# Redesigning an antibody Fv against the mite allergen Pso o 2

The target was the mite group 2 allergen Pso o 2 from Psoroptes ovis: GKVKFQDCGKGEVESLEVEGCSGDYCVIHKGKKLDLAISVTSNQDSANLKLDIVADINGVQIEVPGVDHDGCHYVKCPIKKGQHFDVKYTYSIPAILPTTKAKIIAKIIGDKGLGGCIVINGEIQD

Starting Fv (heavy chain H: and light chain L:, each numbered sequentially): VH: QVQLVQSGAEVKKPGASVKVSCKASGYLFVFFYMHWVRQAPGQGLEWMGRIQAVDGDTKYAPRLQDRVTMTRDTSTSTVYMELSSLRSEDTAVYYCARDSRVSYTYWGQGTTVTVSS VL: DVVMTQSPLSLPVTLGQPASISCKSSQSFLGGYYYIYFNWFQQRPGQSPRRLIYEVSKRDSGVPDRFSGSGSGTDFTLKISRVEAEDVGVYYCMQGSDDPTTFGQGTRLEIK

The predicted pose of the binder on its target:
């Protein structure tokens, strides 16, 4: 469902949909797939898009494993300033991850810098 | 506290193989890559490859690709590097390192491998 | 492969004076500005390497503030504002942004 997120950008991210989540706290289950969709209004002309997903676990930042960082695999690049686009992504949650709480910091980066930034609180469960 | 403890020194003949272990403690092992870097006597650092702890996915330096294998055991939080068909120029100190773009870096104490006829 | 070229390779410095080490990459790390995987390492004689700087300019924990990193595009610099005796060793730049990860050839810092 629709997820309430903290905006760490300048409003470029319009909405976040995460299968199996709603509200401002997501519980995800190891060994499962997580379908998500992020709607964005671009703040720049850009030939490239990079997807960056970092987890903060008790103040330790960790790159989320197994993420395809090339956003142009999910939207047609180049993009233009003011263009609306959706990034639909399926993340396979590794089964051997520990149960833990995490703050997820997700960024979309273009050729001219940050194109969107959101923070979601959640946890990994069995 | 984070520790990376490597297996002891090895003396090998040309053509043999060596397998170096690196046991990690004090952090969430499955979330990080482990890198292997070697240093021949009097020389600089040479990256050998990395392994992703969560799934065992590897990337090797092209120069070593045909001779190096990296594996991990998540139950013991241990990474292994095996180098085959050893040559005298493989004499080096071999380091494991947990390096991260966004977090702290830790190095093992190094394992000396000597290849002599 | 991205080639990392350090200069100078040998750097004799008078104690208390500044030092500067250059690292040039064979290609720019465009599209990755938010999280450039670029480090500076120090290796004291007989020791494992120690990271000084990550993400071009961020000092690692416990690294004195006399060390600073800067750069963009293809040109990166490590500076030591006042060299101390404990700074003797070999300094390496490293990039991990493009596979394979590569190091510079090293800069040996010595007190003259």
């Amino acid at each position: 469902g629709k997820v309430k997120f903290q905006d760490c950008g300048k409003g470029e991210v319009e909405s976040l949909e995460v299968e199996g989540c709603s509200g401002d706290y997501c519980v995800i289950h190891k060994g499962k797939k997580l379908d998500l969709a992020i709607s964005v209004t671009s703040n720049q002309d850009s030939a490239n898009l990079k997807l960056d997903i970092v987890a903060d676990i008790n103040g330790v930042q960790i790159e989320v494993p197994g993420v395809d960082h090339d956003g142009c695999h999910y939207v047609k690049c180049p993009i233009k300033k003011g263009q609306h686009f959706d990034v639909k992504y399926t993340y396979s949650i590794p089964a051997i991850l520990p149960t833990t709480k995490a703050k997820i910091i997700a960024k979309i980066i273009g050729d001219k810098g940050l194109g969107g930034c959101i923070v979601i609180n959640g946890e990994i469960q069995d | 506290q984070v520790q990376l403890v490597q297996s002891g020194a090895e003396v090998k003949k040309p053509g043999a193989s060596v397998k170096v272990s690196c046991k990690a403690s004090g952090y969430l092992f499955v979330f990080f890559y482990m890198h292997w870097v070697r240093q021949a006597p009097g020389q600089g650092l040479e990256w050998m490859g990395r392994i992703q702890a969560v799934d065992g996915d590897t990337k090797y330096a092209p120069r070593l690709q045909d001779r190096v294998t990296m594996t991990r055991d998540t139950s013991t939080s241990t990474v292994y590097m095996e180098l085959s068909s050893l040559r005298s120029e493989d004499t080096a100190v071999y380091y494991c390192a947990r390096d991260s773009r966004v977090s702290y870096t830790y190095w093992g104490q190094g394992t000396t491998v000597t290849v002599s006829s | 492969d991205v080639v990392m070229t350090q200069s100078p390779l040998s750097l004799p410095v008078t104690l208390g004076q500044p030092a500067s080490i250059s690292c040039k990459s064979s290609q720019s790390f465009l599209g990755g500005y938010y999280y450039i995987y670029f480090n500076w390492f120090q290796q004291r004689p007989g020791q494992s390497p120690r990271r000084l700087i990550y993400e071009v300019s961020k000092r690692d924990s416990g690294v004195p503030d006399r060390f600073s990193g800067s750069g963009s595009g293809t040109d990166f610099t490590l500076k030591i504002s006042r060299v101390e005796a404990e700074d003797v060793g070999v300094y390496y730049c490293m990039q991990g942004s493009d596979d394979p990860t590569t190091f510079g050839q090293g800069t040996r810092l010595e007190i003259k």

The structures here were modelled, so every effect on binding is a prediction, not a measurement.

## CDR-H1 and CDR-L1

The first variant made four replacements: H:phenylalanine 31 to leucine, L:glycine 31 to glutamate, L:glycine 32 to serine and L:tyrosine 34 to glutamate. Computed binding went up, and this became the incumbent. H:Leu31 kept target Ile62 but gave up the ring's contacts with Ile57, Leu97 and Pro98. L:Glu31 found no steady partner, and L:Glu34 lost the tyrosine's contact with target Ile109. However, L:Ser32 settled against target Gly113, and L:Tyr35 against target Lys50. The gain may have come from a better seated CDR-L1, though no replacement was isolated.

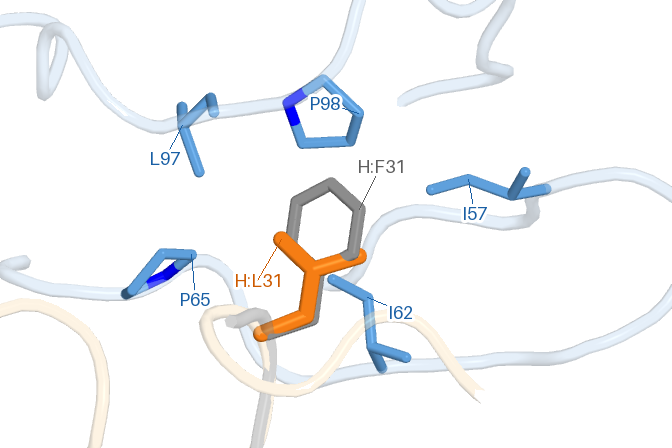
H:Phe31 to leucine near target Ile57, Ile62, Leu97 and Pro98, with the old side chain gray, the new one orange and the target blue. Only one of the repeated predictions is pictured each time, with dashes for its possible hydrogen bonds; some don't hold up in repeat predictions, and the text doesn't count them.

Next came H:leucine 28 to valine, H:phenylalanine 32 to glycine and L:tyrosine 33 to aspartate. Computed binding went down sharply. The complex could not be modelled reliably, leaving no new contacts to inspect. Of the old side chains, only H:Phe32 had rested firmly on the target, at Ile62, so losing that ring was a plausible cause.

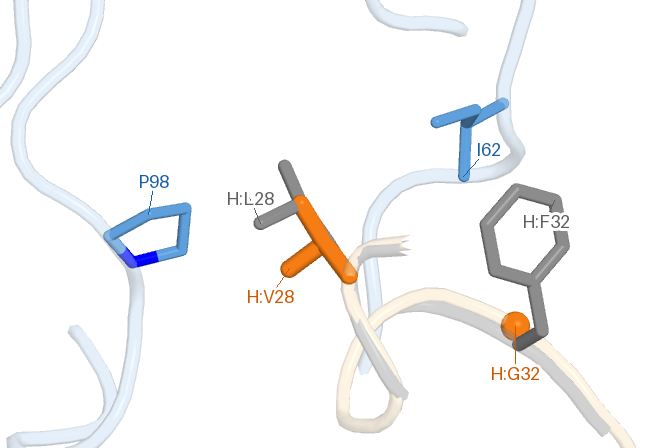
H:Phe32 to glycine and H:Leu28 to valine, with target Ile62 and Pro98.

Replacing H:tyrosine 33 and L:tyrosine 33 with glutamate, along with L:tyrosine 35 to glycine, sent computed binding far down. Again there was no trustworthy pose. L:Tyr35 had lain against target Lys50, Asp52 and Ile109, whereas the other two tyrosines made little or no contact. Removing three aromatic rings and adding two charges could have disturbed both the interface and the loops.

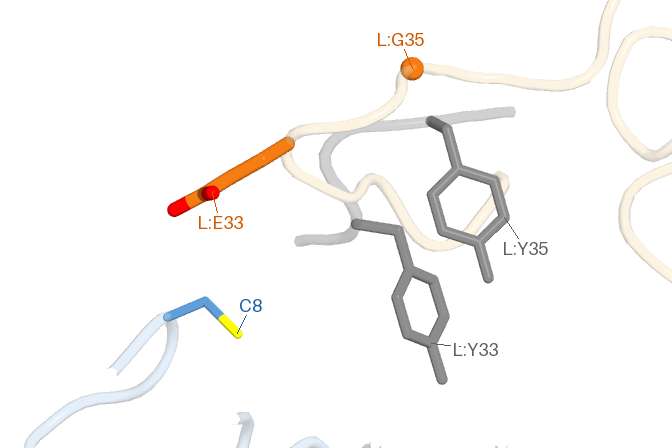
L:Tyr35 to glycine and L:Tyr33 to glutamate near target Cys8, with the old binder laid onto the new pose.

A related variant combined H:leucine 28 to phenylalanine, H:tyrosine 33 to glutamate and L:tyrosine 35 to glycine. Computed binding went down. In a shifted pose, H:Phe28 reached target Ile57 and Pro98, H:Glu33 had no stable partner, and H:Val54 left target Pro65. L:Gly35 made a backbone hydrogen bond to target Lys50, which probably could not substitute for the surface a ring covers.

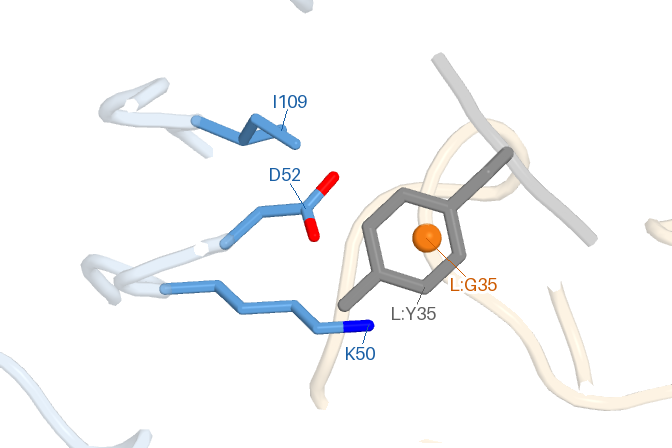
L:Tyr35 to glycine, with target Lys50, Asp52 and Ile109.

## CDR-L3, CDR-H2 and the CDR1 loops

On its own, L:aspartate 98 to histidine brought computed binding down. Neither residue held a steady target contact, yet the pose moved. Some contacts formed, including a hydrogen bond from H:Gln52 to the backbone of target Gly66, while H:Val54 lost target Ile96 and L:Tyr35 lost its packing against target Lys50. The effect was presumably indirect.

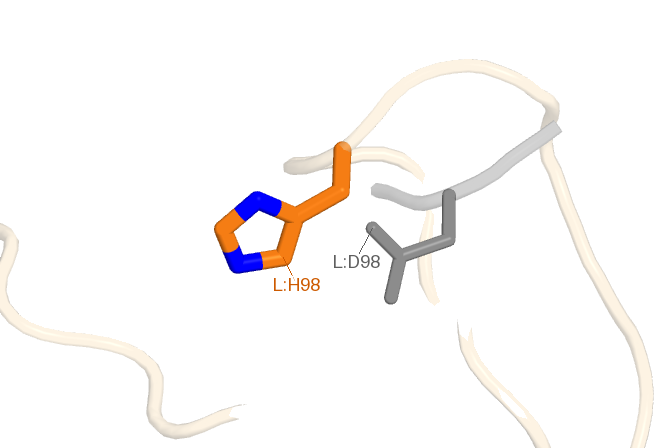
L:Asp98 to histidine, with no target residue near enough to draw.

With H:aspartate 57 to valine, L:serine 32 to alanine and L:tyrosine 35 to leucine, computed binding went down. H:Val57, like the aspartate, stayed off the target, and L:Ala32 touched target Ile109 instead of Gly113. L:Leu35 kept target Ile109 and added Lys107, but no longer met Lys50 or Asp52. Leucine may have been an incomplete substitute for the broad, partly polar tyrosine, although the other replacements could also have mattered.

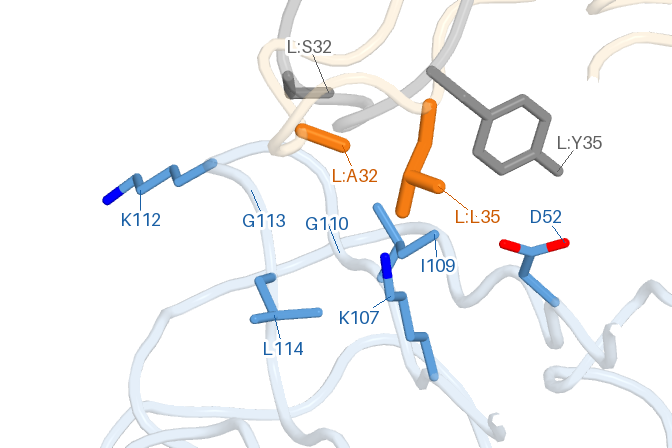
L:Tyr35 to leucine and L:Ser32 to alanine, with target Asp52, Lys107, Ile109 and Gly113.

The following variant tried H:leucine 31 to phenylalanine, L:serine 32 to alanine and L:glutamate 34 to tyrosine. Computed binding fell a long way. H:Phe31 spread over target Ile57, Ile62, Pro65, Leu97 and Pro98, L:Ala32 formed a backbone hydrogen bond with target Asp111, and L:Tyr34 covered target Ile109, Gly113 and Leu114. H:Val54 did lose target Ile96, but the otherwise richer contacts did not explain the drop.

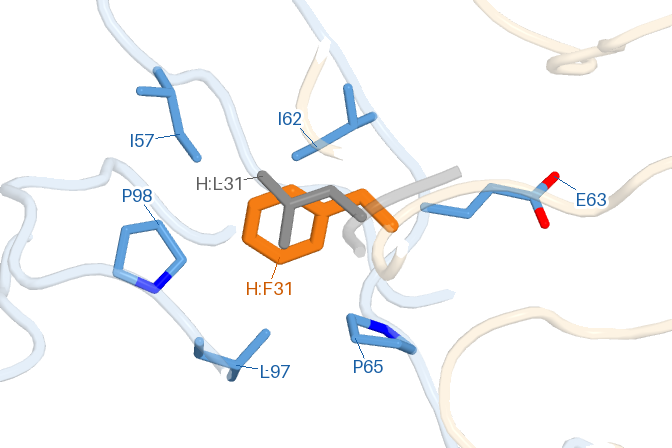
H:Leu31 to phenylalanine, with target Ile57, Ile62, Pro65, Leu97 and Pro98.

Four replacements then came together: H:leucine 28 to phenylalanine, L:glutamate 34 to glycine, L:isoleucine 36 to threonine and L:proline 100 to leucine. They took computed binding steeply down. H:Phe28 leaned on target Pro98 and L:Gly34 only grazed the target, while the other two positions had no steady contact before or after. Elsewhere, H:Val102 lost target Ile62, and L:Asp98 gained a hydrogen bond to target His69 but approached the negative Glu63. Repulsion and altered loop shape were both possible causes.

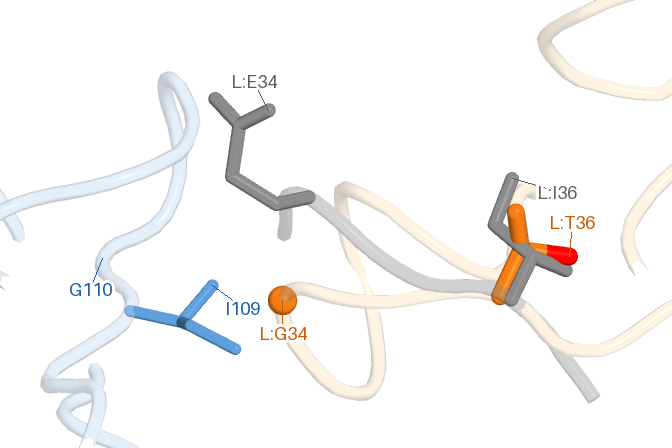
L:Glu34 to glycine and L:Ile36 to threonine near target Ile109 and Gly110, with the old binder laid onto the new pose.

## The CDR3 loops and the target's strands

H:valine 102 to leucine, made alone, lowered computed binding. Valine had sat against target Gln61 and Ile62, whereas leucine kept Gln61 and traded Ile62 for Val54. H:Arg101 also came near the like-charged target Lys50, and L:Tyr35 shifted from target Lys50 and Asp52 to Lys107. Since valine and leucine are both hydrophobic, the shorter, beta-branched shape probably fitted better.

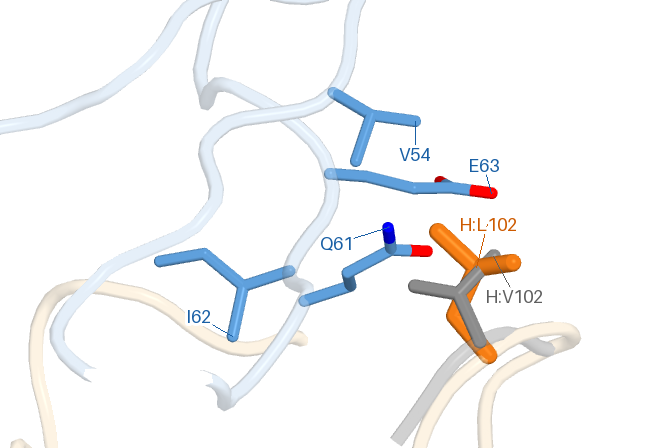
H:Val102 to leucine, with target Val54, Gln61, Ile62 and Glu63.

The next variant carried H:aspartate 99 to leucine, L:isoleucine 36 to methionine and L:serine 97 to glutamate. Computed binding went up slightly, and all three joined the incumbent. None of the old residues had a steady target contact, and of the new ones only L:Glu97 did, a salt bridge with target Lys50. An acid there plausibly eased the repulsion between that lysine and H:Arg101, though the other replacements may have contributed. Meanwhile H:Arg101 packed against target Glu63, and the packing of L:Tyr35 moved from target Lys50 and Asp52 to Lys107.

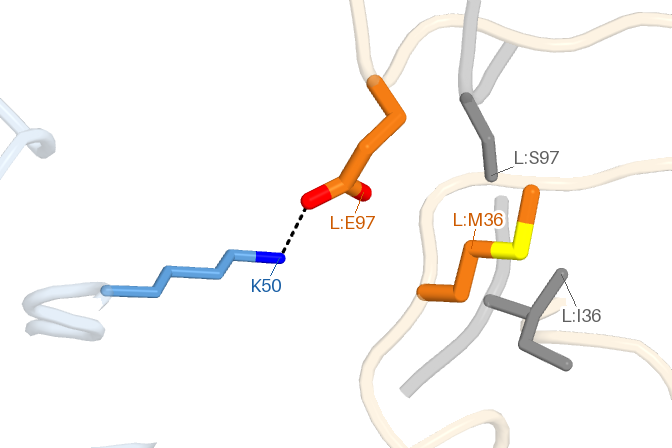
L:Ser97 to glutamate and L:Ile36 to methionine, with target Lys50.

Against this incumbent, H:phenylalanine 32 to methionine, H:arginine 101 to tryptophan, H:serine 103 to threonine and L:tyrosine 35 to valine drove computed binding far down. No dependable pose emerged. H:Arg101 had formed salt bridges with target Asp52 and Glu63, which neutral tryptophan cannot do. That made it a likely cause, but the variant also removed two contacting rings and altered H:Ser103, which had hydrogen-bonded to the backbone of target Gln61.

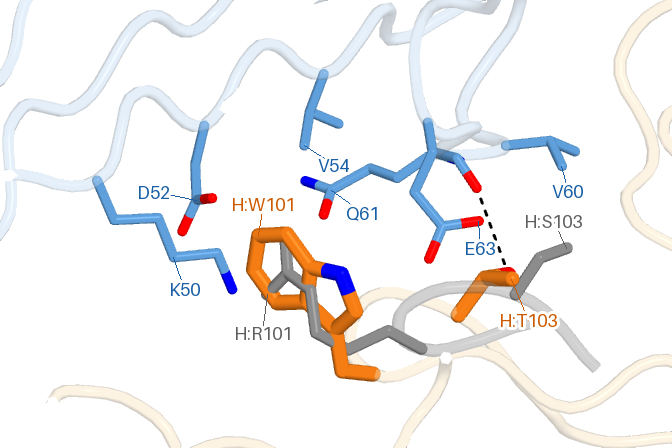
H:Arg101 to tryptophan and H:Ser103 to threonine, with target Lys50, Asp52, Gln61 and Glu63.

## Around target Lys50, Ile109 and Pro98

When L:tyrosine 35 to glycine was tested alone, computed binding went down. Tyrosine had lain across target Lys107 and Ile109 and made a backbone hydrogen bond to Lys50, whereas glycine kept no steady contact. A flat ring suits isoleucine and the hydrocarbon stem of lysine, so lost packing was the simplest explanation, perhaps compounded by a looser loop.

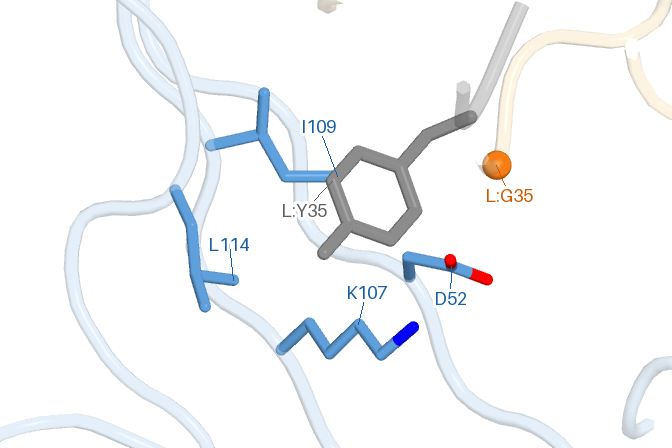
L:Tyr35 to glycine, with target Asp52, Lys107, Ile109 and Leu114.

Combining H:aspartate 57 to valine and L:phenylalanine 29 to leucine with L:tyrosine 35 to glycine also brought computed binding down. None of the new residues engaged the target. L:Ser32, L:Tyr33 and L:Glu34 picked up target Ile109, Leu114 and Lys107 respectively, but apparently did not make up for the missing ring. H:Val102 also lost target Gln61.

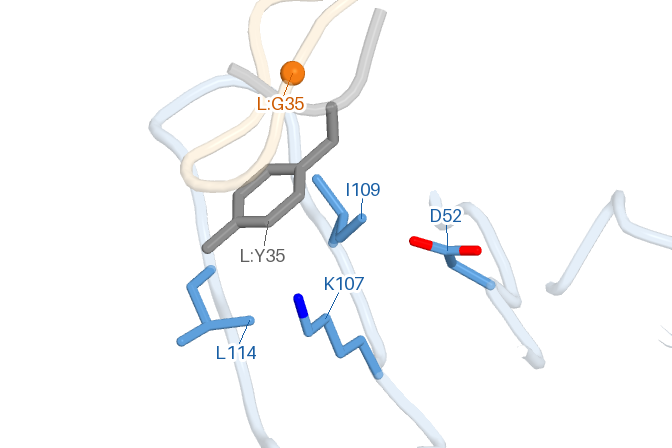
L:Tyr35 to glycine in this combination, beside target Lys107, Ile109 and Leu114.

The single replacement H:leucine 28 to aspartate sent computed binding sharply down. Both side chains only brushed target Pro98, so direct contacts did not explain the size of the loss. Packing also lapsed between H:Arg101 and target Glu63, and between L:Tyr35 and target Lys107. A charge beside a hydrophobic patch may have been costly to desolvate, or leucine may have supported the loop.

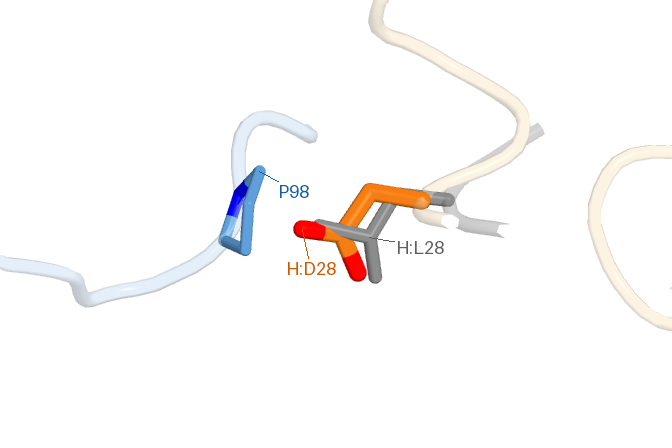
H:Leu28 to aspartate, with target Pro98.

L:glutamate 97 to aspartate left computed binding about level, and the incumbent stayed. The shorter acid still bridged to target Lys50, suggesting that charge mattered more than length. H:Arg101 and L:Tyr35 lost the same packing as in the preceding variant, so those losses alone were unlikely to explain that variant's fall.

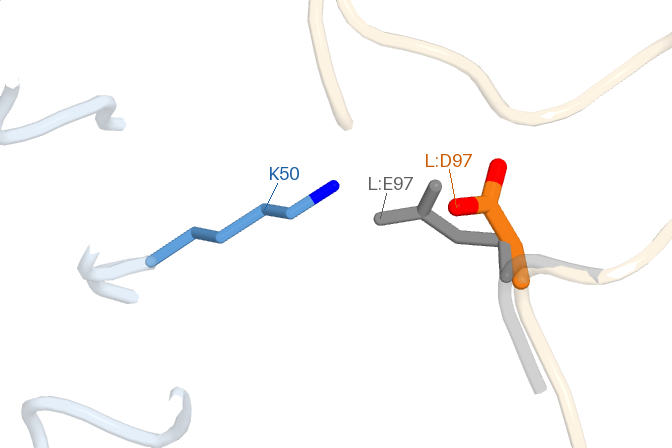
L:Glu97 to aspartate, with target Lys50.

After H:leucine 31 to phenylalanine alone, computed binding was essentially unchanged, and leucine was retained. The ring kept target Ile62 and added Ile57, Pro65, Leu97 and Pro98 to no net benefit. Although the background differed, this suggested that the light-chain replacements drove the two earlier results involving this position.

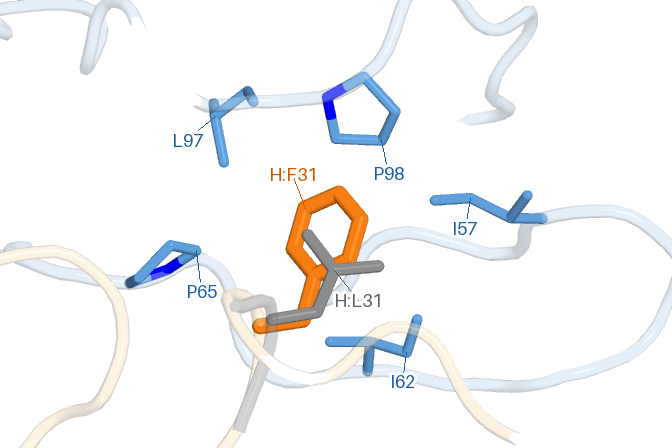
H:Leu31 to phenylalanine, among target Ile57, Ile62, Pro65, Leu97 and Pro98.

With L:leucine 30 to glycine, computed binding went up, and the variant became the incumbent. Leucine had skimmed target Asn48, Lys50, Gly110 and Asp111, while glycine only grazed Asp111. In the resulting model, neighbouring L:Glu31 made a backbone-to-backbone hydrogen bond with target Asp111. Removing a poorly seated side chain may have let the loop settle more comfortably.

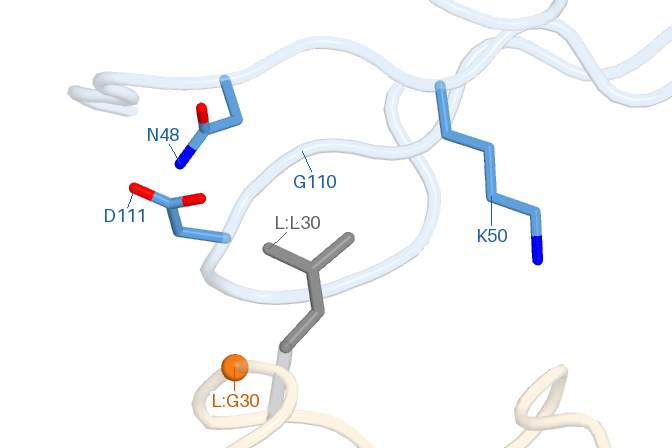
L:Leu30 to glycine, with target Asn48, Lys50, Gly110 and Asp111.

## The whole interface

That variant was the best overall, carrying H:Leu31, H:Leu99, L:Gly30, L:Glu31, L:Ser32, L:Glu34, L:Met36 and L:Glu97. Its computed binding was far above the starting design's, and its interface was predicted with moderate confidence.

Final sequence: VH: QVQLVQSGAEVKKPGASVKVSCKASGYLFVLFYMHWVRQAPGQGLEWMGRIQAVDGDTKYAPRLQDRVTMTRDTSTSTVYMELSSLRSEDTAVYYCARLSRVSYTYWGQGTTVTVSS VL: DVVMTQSPLSLPVTLGQPASISCKSSQSFGESYEYMYFNWFQQRPGQSPRRLIYEVSKRDSGVPDRFSGSGSGTDFTLKISRVEAEDVGVYYCMQGEDDPTTFGQGTRLEIK

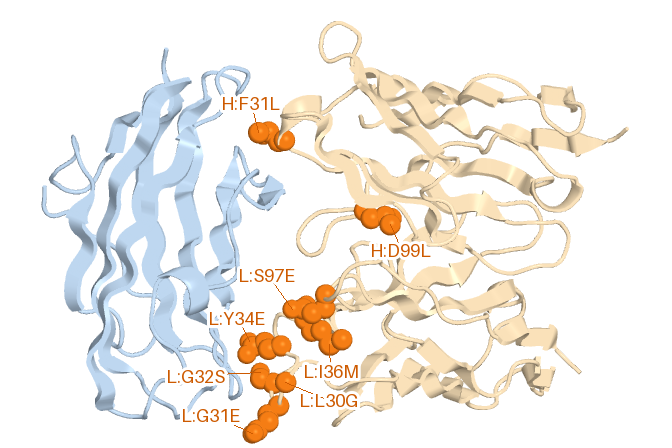
The final complex, with the target pale blue, the binder pale orange and side chains that differ from the start as orange spheres.

The predictions favored hydrophobic heavy-chain residues over the target's Ile62, Pro65, Pro94, Ile96 and Pro98. H:Leu28, H:Val30, H:Phe32 and H:Val54 supplied that cover, with either H:Leu31 or H:Phe31, and compact H:Val102 was preferred to leucine. The favored designs also paired charges: H:Arg101 with target Asp52 and Glu63, and L:Glu97 or L:Asp97 with target Lys50. In CDR-L1, they placed aromatic L:Tyr35 over target Lys107, Ile109 and Leu114, with small L:Gly30 near target Asp111. L:Glu31, L:Ser32 and L:Glu34 were supported only as a group.

The clearest things to avoid, each tested alone, were H:Asp28, H:Leu102, L:Gly35 and L:His98. Replacing H:Phe32 or H:Arg101 also looked risky, though that evidence came only from combinations. Extra contacts did not reliably raise computed binding, and the predictions seemed to favor matched shape and charge over added bulk.